# Mutating a minibinder against a bacterial 4Fe-4S ferredoxin-type domain-containing protein

Target sequence: MPPVIDDKKCSKCGLCVEVCPVDVYFGSEKKSVPTVSYGEDCFFCSACVLECPADAIRLRYPLFAQPSYLSG

Starting binder sequence: SPPLLMELEGEENGITFRARVFQVSENKLIIDFFHEGKIVLRNTLFIEPDALIVEFKKLNVSSLSREEKRILAKFQREVIKRILQ

Here is the predicted structure of the unmutated complex.
């Protein structure tokens, strides 16, 4: 699951849900810690990490089953 | 100080970023990203058998426009790709 949210740091602002170009967080409730429901669609653009005001998001890059975007 | 492994530069739409990659230990790297000679972002990479964990430290990201942030993120991905090759 590429984005990993620290729920203790998250301010529940929803910016990551709004900025994700492939809707990794689709279905997340407003004013809640987002759910990473479609993490398999993440292409590691870092938009959510860079916009997060609480610095609550890390990226986990799977190896040996790498998504095609890391190869290209 | 840890050894420098590589230095890379990326430019898009007249916006330039540089990266310096340091080997901290066998399983830990640091990447410092620079805009106009000033550090803006640090990645700490932890290498695990089946994953690479990337922590972000934003050092001066709030001063960047949204377009500059997008270009930085694209460049950051290219640096990660280069390290994995």
């Amino acid at each position: 699951m590429p984005p990993v949210i620290d729920d203790k740091k998250c301010s529940k602002c929803g910016l990551c849900v709004e900025v994700c170009p492939v809707d990794v967080y689709f279905g997340s409730e407003k004013k809640s810690v987002p759910t990473v429901s479609y993490g398999e669609d993440c292409f590691f653009c870092s938009a959510c990490v860079l916009e997060c005001p609480a610095d609550a998001i890390r990226l986990r890059y799977p190896l040996f089953a790498q998504p095609s975007y890391l190869s290209g | 100080s840890p050894p420098l492994l590589m230095e890379l530069e990326g430019e898009e739409n007249g916006i330039t970023f540089r990266a310096r990659v340091f080997q901290v230990s066998e399983n830990k790297l640091i990447i410092d990203f620079f805009h106009e000679g000033k550090i803006v972002l640090r990645n700490t990479l932890f290498i695990e058998p089946d994953a690479l964990i990337v922590e972000f430290k934003k050092l001066n990201v709030s001063s960047l426009s949204r377009e500059e942030k997008r270009i930085l993120a694209k460049f950051q991905r290219e640096v990660i790709k280069r390290i994995l090759q």

All structures and outcomes here are computed predictions, and none has been tested experimentally.

## The binder's helix and an outlying loop

Does mutating the binder's Arg66 to Glu bring stronger predicted binding than the starting design has? Yes, and the variant becomes the running best. Arg66, on the helix, only grazes target Val19 and Glu51. Its replacement puts a negative charge near that same glutamate, which would ordinarily be unfavorable, so the contacts do not explain the gain.

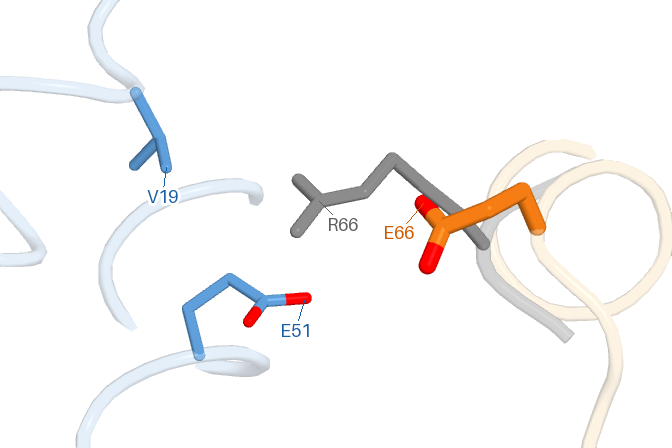
Binder Arg66 to Glu, with the old side chain in gray, the new one in orange, and target Val19 and Glu51 in blue. Only one of the repeated predictions is pictured each time, with dashes for its possible hydrogen bonds; a bond that most other predictions lack is treated as absent in the text.

Is the Glu36 to Lys variant predicted to bind more tightly or more loosely than the running best? Neither; it does about as well, and Glu36 stays. This binder loop position makes no lasting contact with the target in either form, which probably explains why reversing its charge matters so little.

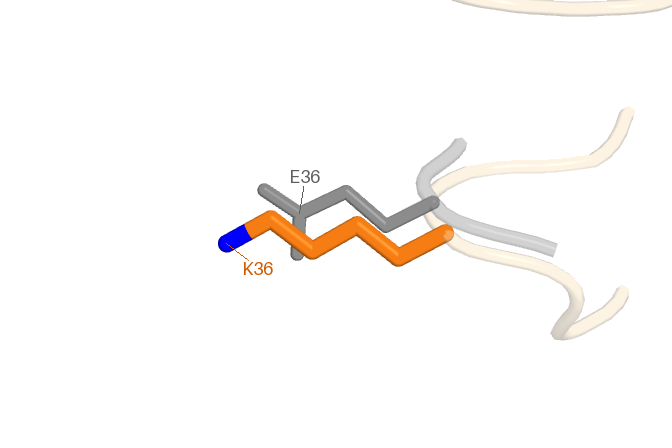
Binder Glu36 to Lys, with no target residue close enough to be drawn.

## Around target Ser46 and Leu70

What consequence do Phe56 to Tyr, Lys69 to Glu and Gln85 to Val have together? Predicted binding weakens, and all three are dropped. On the binder's fifth strand, Tyr56 keeps the packing against target Val49 and Leu59 and hydrogen-bonds to Ser46. Binder Glu69 gives up the lysine's salt bridge to target Glu51, while the terminal residue stays peripheral. Binder Lys58 also loses a hydrogen bond to the backbone of target Val49. These losses may outweigh the new bond.

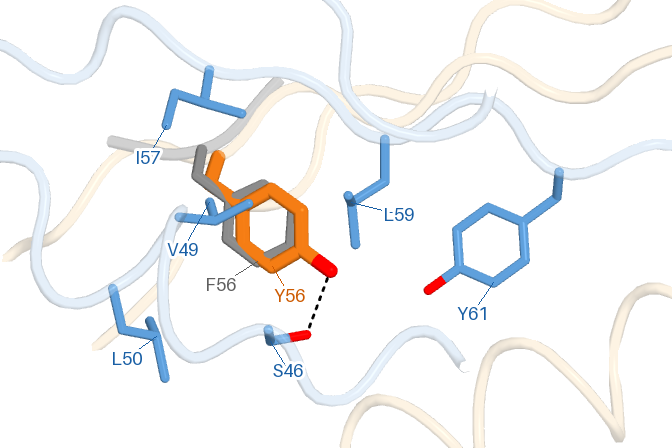
Binder Phe56 to Tyr among target residues including Ser46, Val49 and Leu59.

Would a variant with Leu5 to Ile, Gln76 to Asn and Ile80 to Met be a stronger or a weaker candidate? Stronger, by prediction, and all three are carried forward. On the binder's helix, Asn76 preserves the hydrogen bond to target Ser46 and Met80 the packing on target Tyr61. Ile5, on its first strand, just brushes target Tyr69.

Elsewhere, binder Leu29, Ile47 and Leu52 gather against target Leu70, although contacts with target Leu50, Arg58 and Leu63 are lost. The new hydrophobic cluster may account for the gain, but no single mutation can be credited.

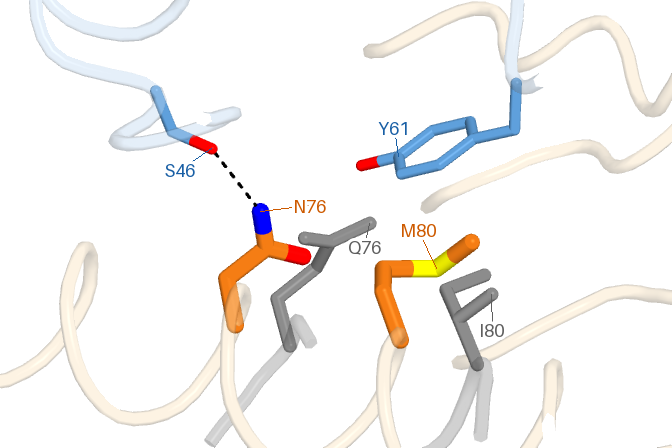
Binder Ile80 to Met and Gln76 to Asn, with target Ser46 and Tyr61.

Compare the running best with a variant carrying Ile47 to Asn, Arg82 to Lys and Gln85 to Ile: which is predicted to bind more tightly? The running best, by a wide margin. Polar Asn47, on the binder's fourth strand, loses the isoleucine's packing on target Leu70, and binder Leu52 lets go of it too. Binder positions 82 and 85 have only glancing contacts to begin with, so the disrupted cluster is the likelier cause.

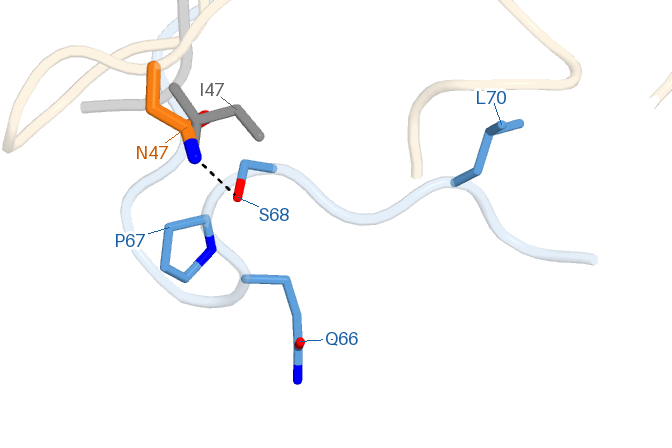
Binder Ile47 to Asn beside target Gln66, Pro67, Ser68 and Leu70.

## The paired strands and their flanks

Do Glu55 to Arg, Lys58 to Tyr and Arg82 to Leu strengthen predicted binding? No, the variant fares far worse, and no reliable bound arrangement emerges. In the running best, binder Glu55 lies against target Arg58, and binder Arg82 skims target Tyr69. Binder Lys58, on the fifth strand, hydrogen-bonds to the backbone of target Val49 and Cys52, rests on Leu50 and forms a salt bridge with Asp55. Tyrosine cannot supply that charge, a plausible contributor to the result.

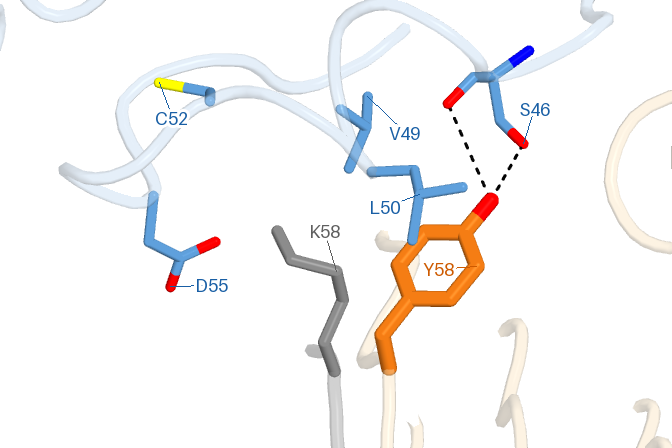
Binder Lys58 to Tyr, with target Ser46, Val49, Leu50, Cys52 and Asp55.

With Glu48 to Gln and Leu52 to Lys, is the binder expected to hold the target more tightly or more loosely? Much more loosely. Binder position 48 only brushes target Leu63 either way. Binder Lys52 keeps the backbone hydrogen bond to target Tyr61 and the packing on Leu63, but the whole cluster around target Leu70 disappears, and binder Met80 leaves target Tyr61. A charge probably sits poorly in this nonpolar patch.

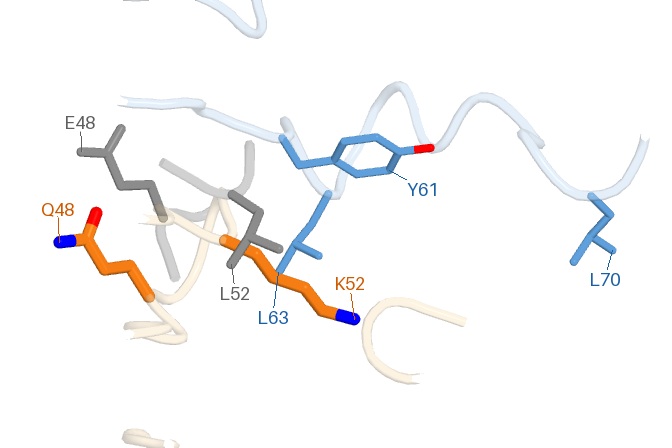
Binder Leu52 to Lys and Glu48 to Gln, with target Tyr61, Leu63 and Leu70.

What do Asp50 to Phe and Lys58 to Arg do to binding? The prediction is far worse, with no dependable placement on the target. Binder Asp50, in the loop before the fifth strand, forms a salt bridge with target Arg60 and a backbone hydrogen bond with Leu63. Phenylalanine cannot make that bridge, and arginine, though positive, may fit poorly where binder Lys58 meets the target backbone. Either mutation could be responsible.

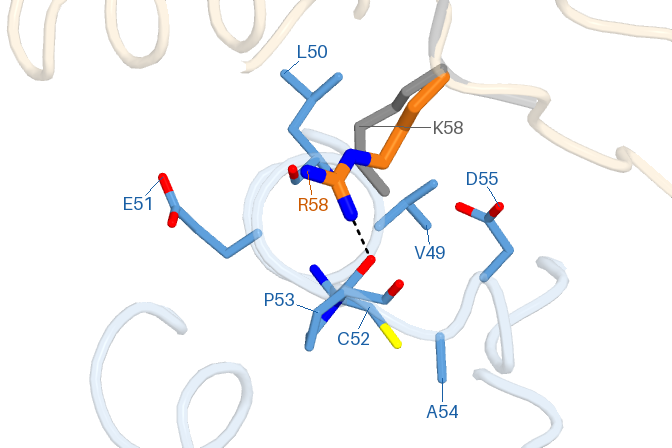
Binder Lys58 to Arg near target residues including Val49, Leu50, Cys52 and Asp55.

Would Ile47 to Phe, Ile53 to Asp and Arg77 to Trp make a stronger or a weaker candidate? A weaker one, as modelled. Binder Asp53 trades packing on target Arg60 for salt bridges with both Arg58 and Arg60, and binder Glu48 adds another to the latter. However, binder Phe47, Leu29 and Leu52 no longer pack against target Leu70. On the binder's helix, Trp77 leans on target Phe43 but loses the arginine's hydrogen bond to that residue's backbone and its packing on Phe44. The added charge pairs apparently cannot compensate.

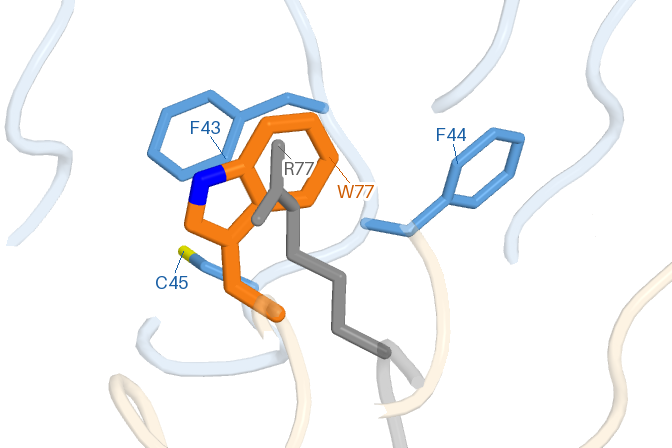
Binder Arg77 to Trp beside target Phe43, Phe44 and Cys45.

Which is predicted to bind more tightly, the running best or a variant with Ile53 to Val, Glu66 to Arg and Met80 to Ile? The running best, by far; the variant cannot be placed with confidence. Valine shortens a side chain that rests on target Arg60, and the other two mutations undo earlier changes near target Glu51 and Tyr61. Losing binder Glu66, helpful alone in the first round, may contribute, but there are no trustworthy new contacts to examine.

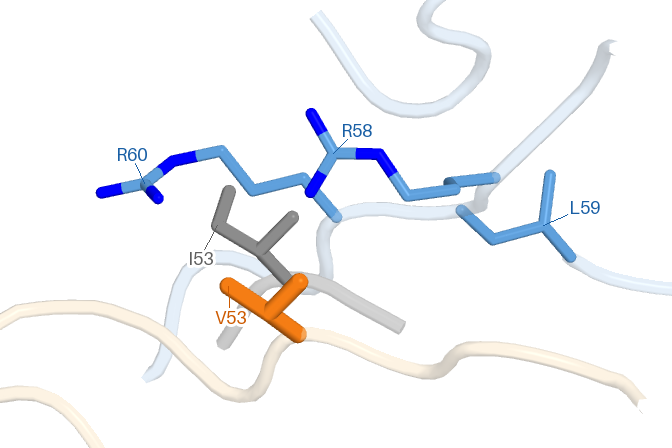
Binder Ile53 to Val opposite target Arg58, Leu59 and Arg60.

Does Phe56 to Tyr on its own bring stronger predicted binding? No, it is much weaker. The ring still packs on target Val49 and Leu59 and now reaches Ser46, and new contacts form elsewhere with target Ala47, Leu50 and Glu51. Meanwhile, binder Leu52, Val54 and Arg77 lose their packing on target Leu70, Tyr61 and Phe44, respectively. In this background, the extra hydroxyl may shift the binder toward one patch at the expense of others.

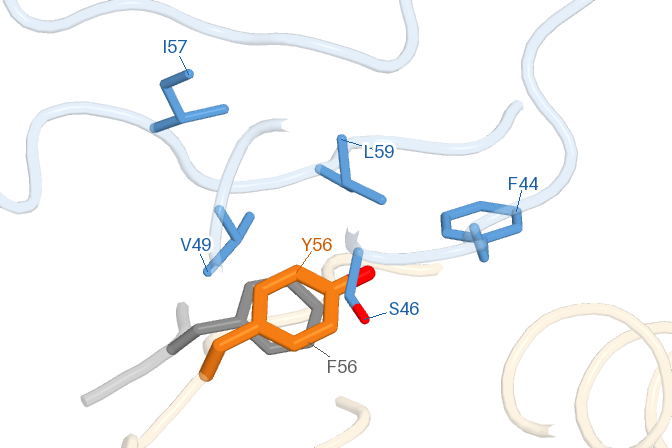
Binder Phe56 to Tyr, with target Phe44, Ser46, Val49, Ile57 and Leu59.

Should we expect tighter or looser binding from Leu52 to Val, Lys58 to Ile and Arg82 to Trp? Far looser, the prediction says. Binder Val52 keeps its backbone bond to target Tyr61 but falls short of Leu70. Binder Ile58 packs on target Val49 and Leu50 without any of the lysine's polar bonds, and binder Trp82 finds no stable partner. The losses at both ends of the fifth strand probably matter.

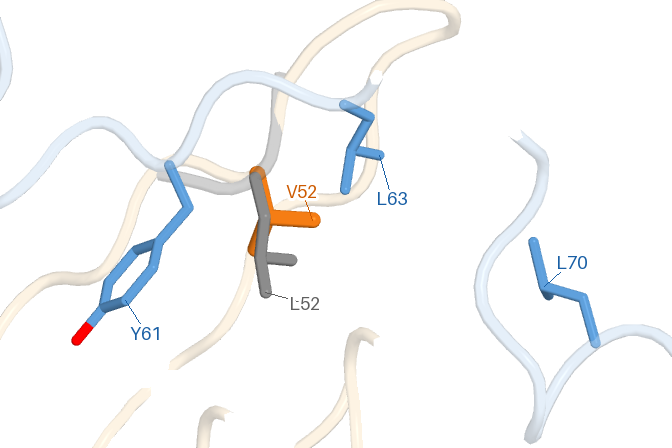
Binder Leu52 to Val, with target Tyr61, Leu63 and Leu70.

## Where the binder's helix and fifth strand meet the target

What consequence does Phe56 to Tyr have when paired with Lys81 to Met? Predicted binding becomes stronger, and both mutations enter the running best. Binder Tyr56 retains target Val49 and Leu59 and adds packing on Arg58, without the Ser46 contact seen in both earlier tyrosine variants.

Because the tyrosine alone does much worse in the same background, binder Met81 makes the difference here. Yet neither lysine nor methionine at this helix position touches the target consistently in this round, so the contacts leave the mechanism open.

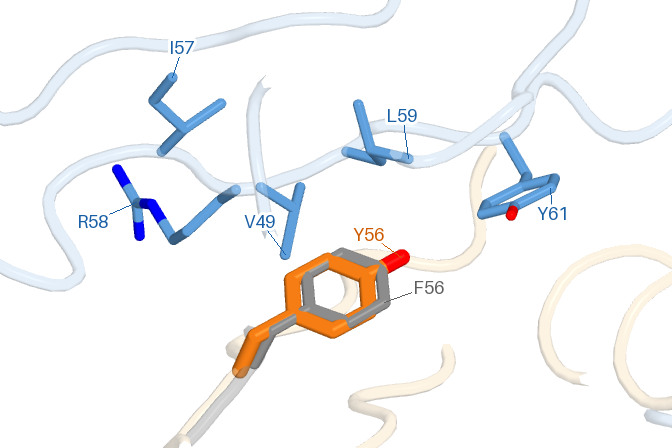
Binder Phe56 to Tyr, with target Val49, Ile57, Arg58, Leu59 and Tyr61.

Would the variant with Leu41 to Val and Asn76 to Asp be a stronger or a weaker candidate? Weaker in the prediction, so neither mutation is kept. The shorter Val41, on the binder's fourth strand, hardly reaches target Leu50, and binder Ala73 loses its packing there too. Binder Asp76 still hydrogen-bonds to target Ser46 but brings a charge into the interface. Thinner packing or the cost of stripping water from that charge could explain the decline.

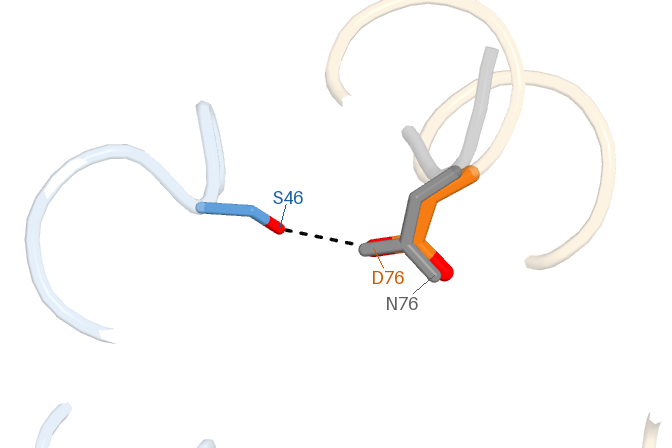
Binder Asn76 to Asp beside target Ser46.

Compare a variant carrying Val54 to Leu and Lys58 to Phe with the running best: which is expected to bind more tightly? The running best, by a long way, as the variant yields no convincing complex. Binder Val54 pairs with the backbone of target Leu59 and packs on Tyr61, where leucine might be too bulky. Phenylalanine, for its part, cannot reproduce the lysine's side-chain bonds to target Val49, Cys52 and Asp55.

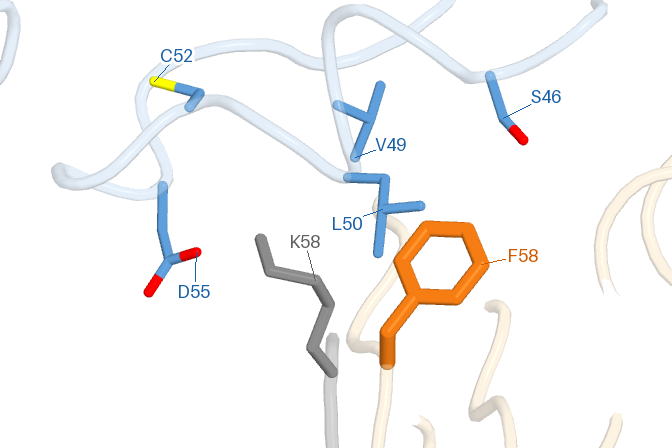
Binder Lys58 to Phe, with target Ser46, Val49, Leu50, Cys52 and Asp55.

Does Glu68 to Asp bring stronger binding than that of the running best? Yes, stronger binding is predicted, and the mutation is carried forward. This residue on the binder's helix keeps its charge, shortens by one carbon and has no persistent target contact before or after. Elsewhere, binder Leu41 stops packing on target Leu50, which offers no explanation for the improvement.

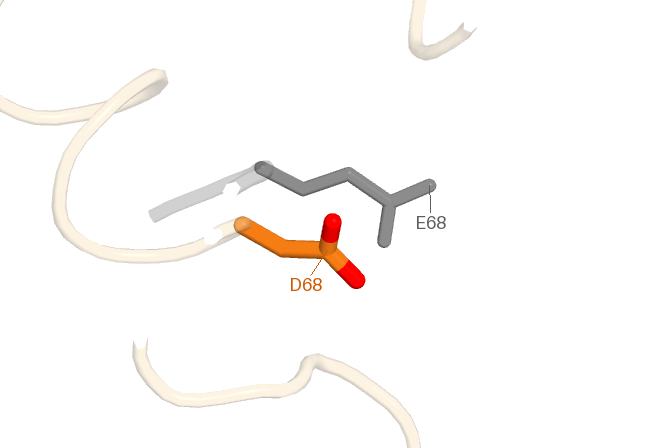
Binder Glu68 to Asp, with no target residue near enough to show.

Is the Lys58 to Met variant modelled as binding more tightly or more loosely? More loosely, so the lysine stays. Methionine has a similar reach and still packs on target Leu50, but the hydrogen bonds and salt bridge at this position vanish. Binder Lys57 picks up a bridge to target Asp55, evidently too little to compensate. This lone mutation is the clearest evidence that the charged tip of binder Lys58 matters.

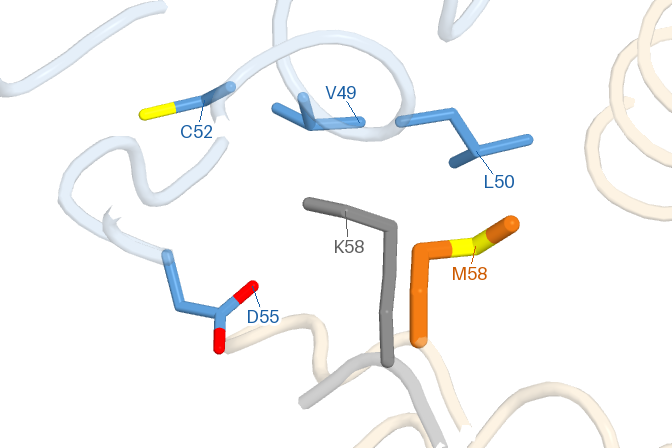
Binder Lys58 to Met, with target Val49, Leu50, Cys52 and Asp55.

What follows from Tyr56 to Gln together with Lys69 to Gly? Computed binding becomes far weaker, and both are discarded. Binder Gln56 hydrogen-bonds to target Ser46 and still touches Val49, but loses the ring's packing on Arg58 and Leu59. Nearby, binder Lys58 loses its bonds to target Val49 and Asp55. Glycine removes only faint contacts with target Leu50 and Glu51, though it may also destabilize the binder's helix.

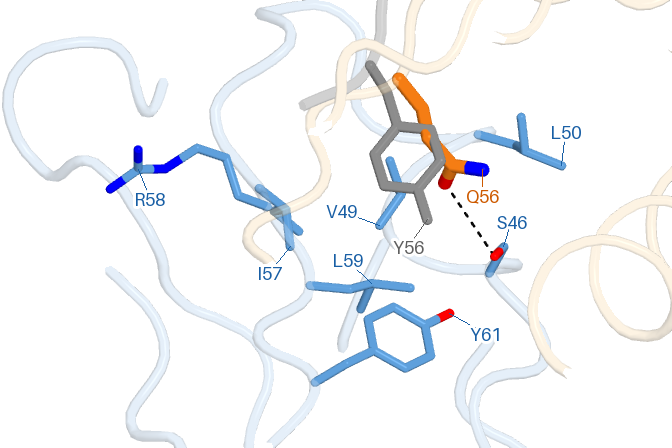
Binder Tyr56 to Gln among target residues including Ser46, Val49, Arg58 and Leu59.

## The whole interface

The overall best design carries Leu5 to Ile, Phe56 to Tyr, Arg66 to Glu, Glu68 to Asp, Gln76 to Asn, Ile80 to Met and Lys81 to Met. It is predicted to bind far better than the starting design, and its interface is modelled with confidence.

Final binder sequence: SPPLIMELEGEENGITFRARVFQVSENKLIIDFFHEGKIVLRNTLFIEPDALIVEYKKLNVSSLSEEDKRILAKFNREVMMRILQ

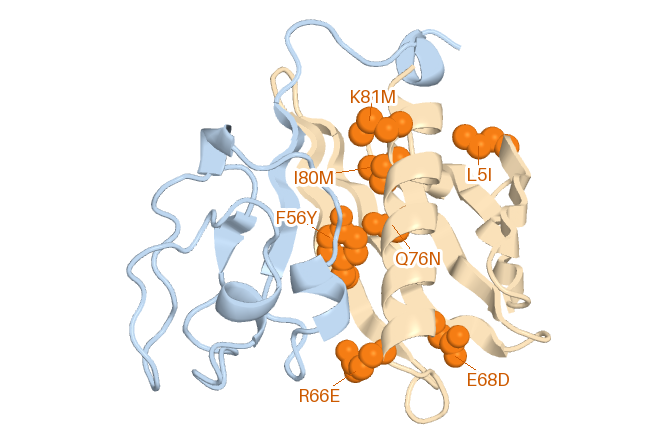
The final complex, with the target in pale blue, the binder in pale orange and the side chains that differ from the start as orange spheres.

The predictions favor a binder that pairs its backbone with the target's, through binder Asp50, Leu52 and Val54 opposite target Leu63, Tyr61 and Leu59. Complementary charges flank this pairing: binder Asp50 meets target Arg60, and binder Lys58 meets target Asp55 and the nearby backbone. Every variant replacing that lysine does worse, even with arginine, although only methionine is tried alone.

They also favor nonpolar packing around the strands. Binder Ile47 and Leu52 suit the region of target Leu70, while binder Met80, Met81 and Leu84 all rest on target Tyr61 in the final complex. Binder position 56 appears to need an aromatic ring against target Val49 and Leu59, with tyrosine favored only alongside binder Met81. On the binder's helix, the best design keeps neutral, polar Asn76 at target Ser46 and Arg77 at target Phe43 and Phe44.

The predictions discourage polar, charged or differently sized side chains at the target's Leu70 patch, and trading established packing for extra salt bridges or hydrogen bonds. They do support acidic Glu66 and Asp68 on the binder, for reasons that direct contacts do not reveal.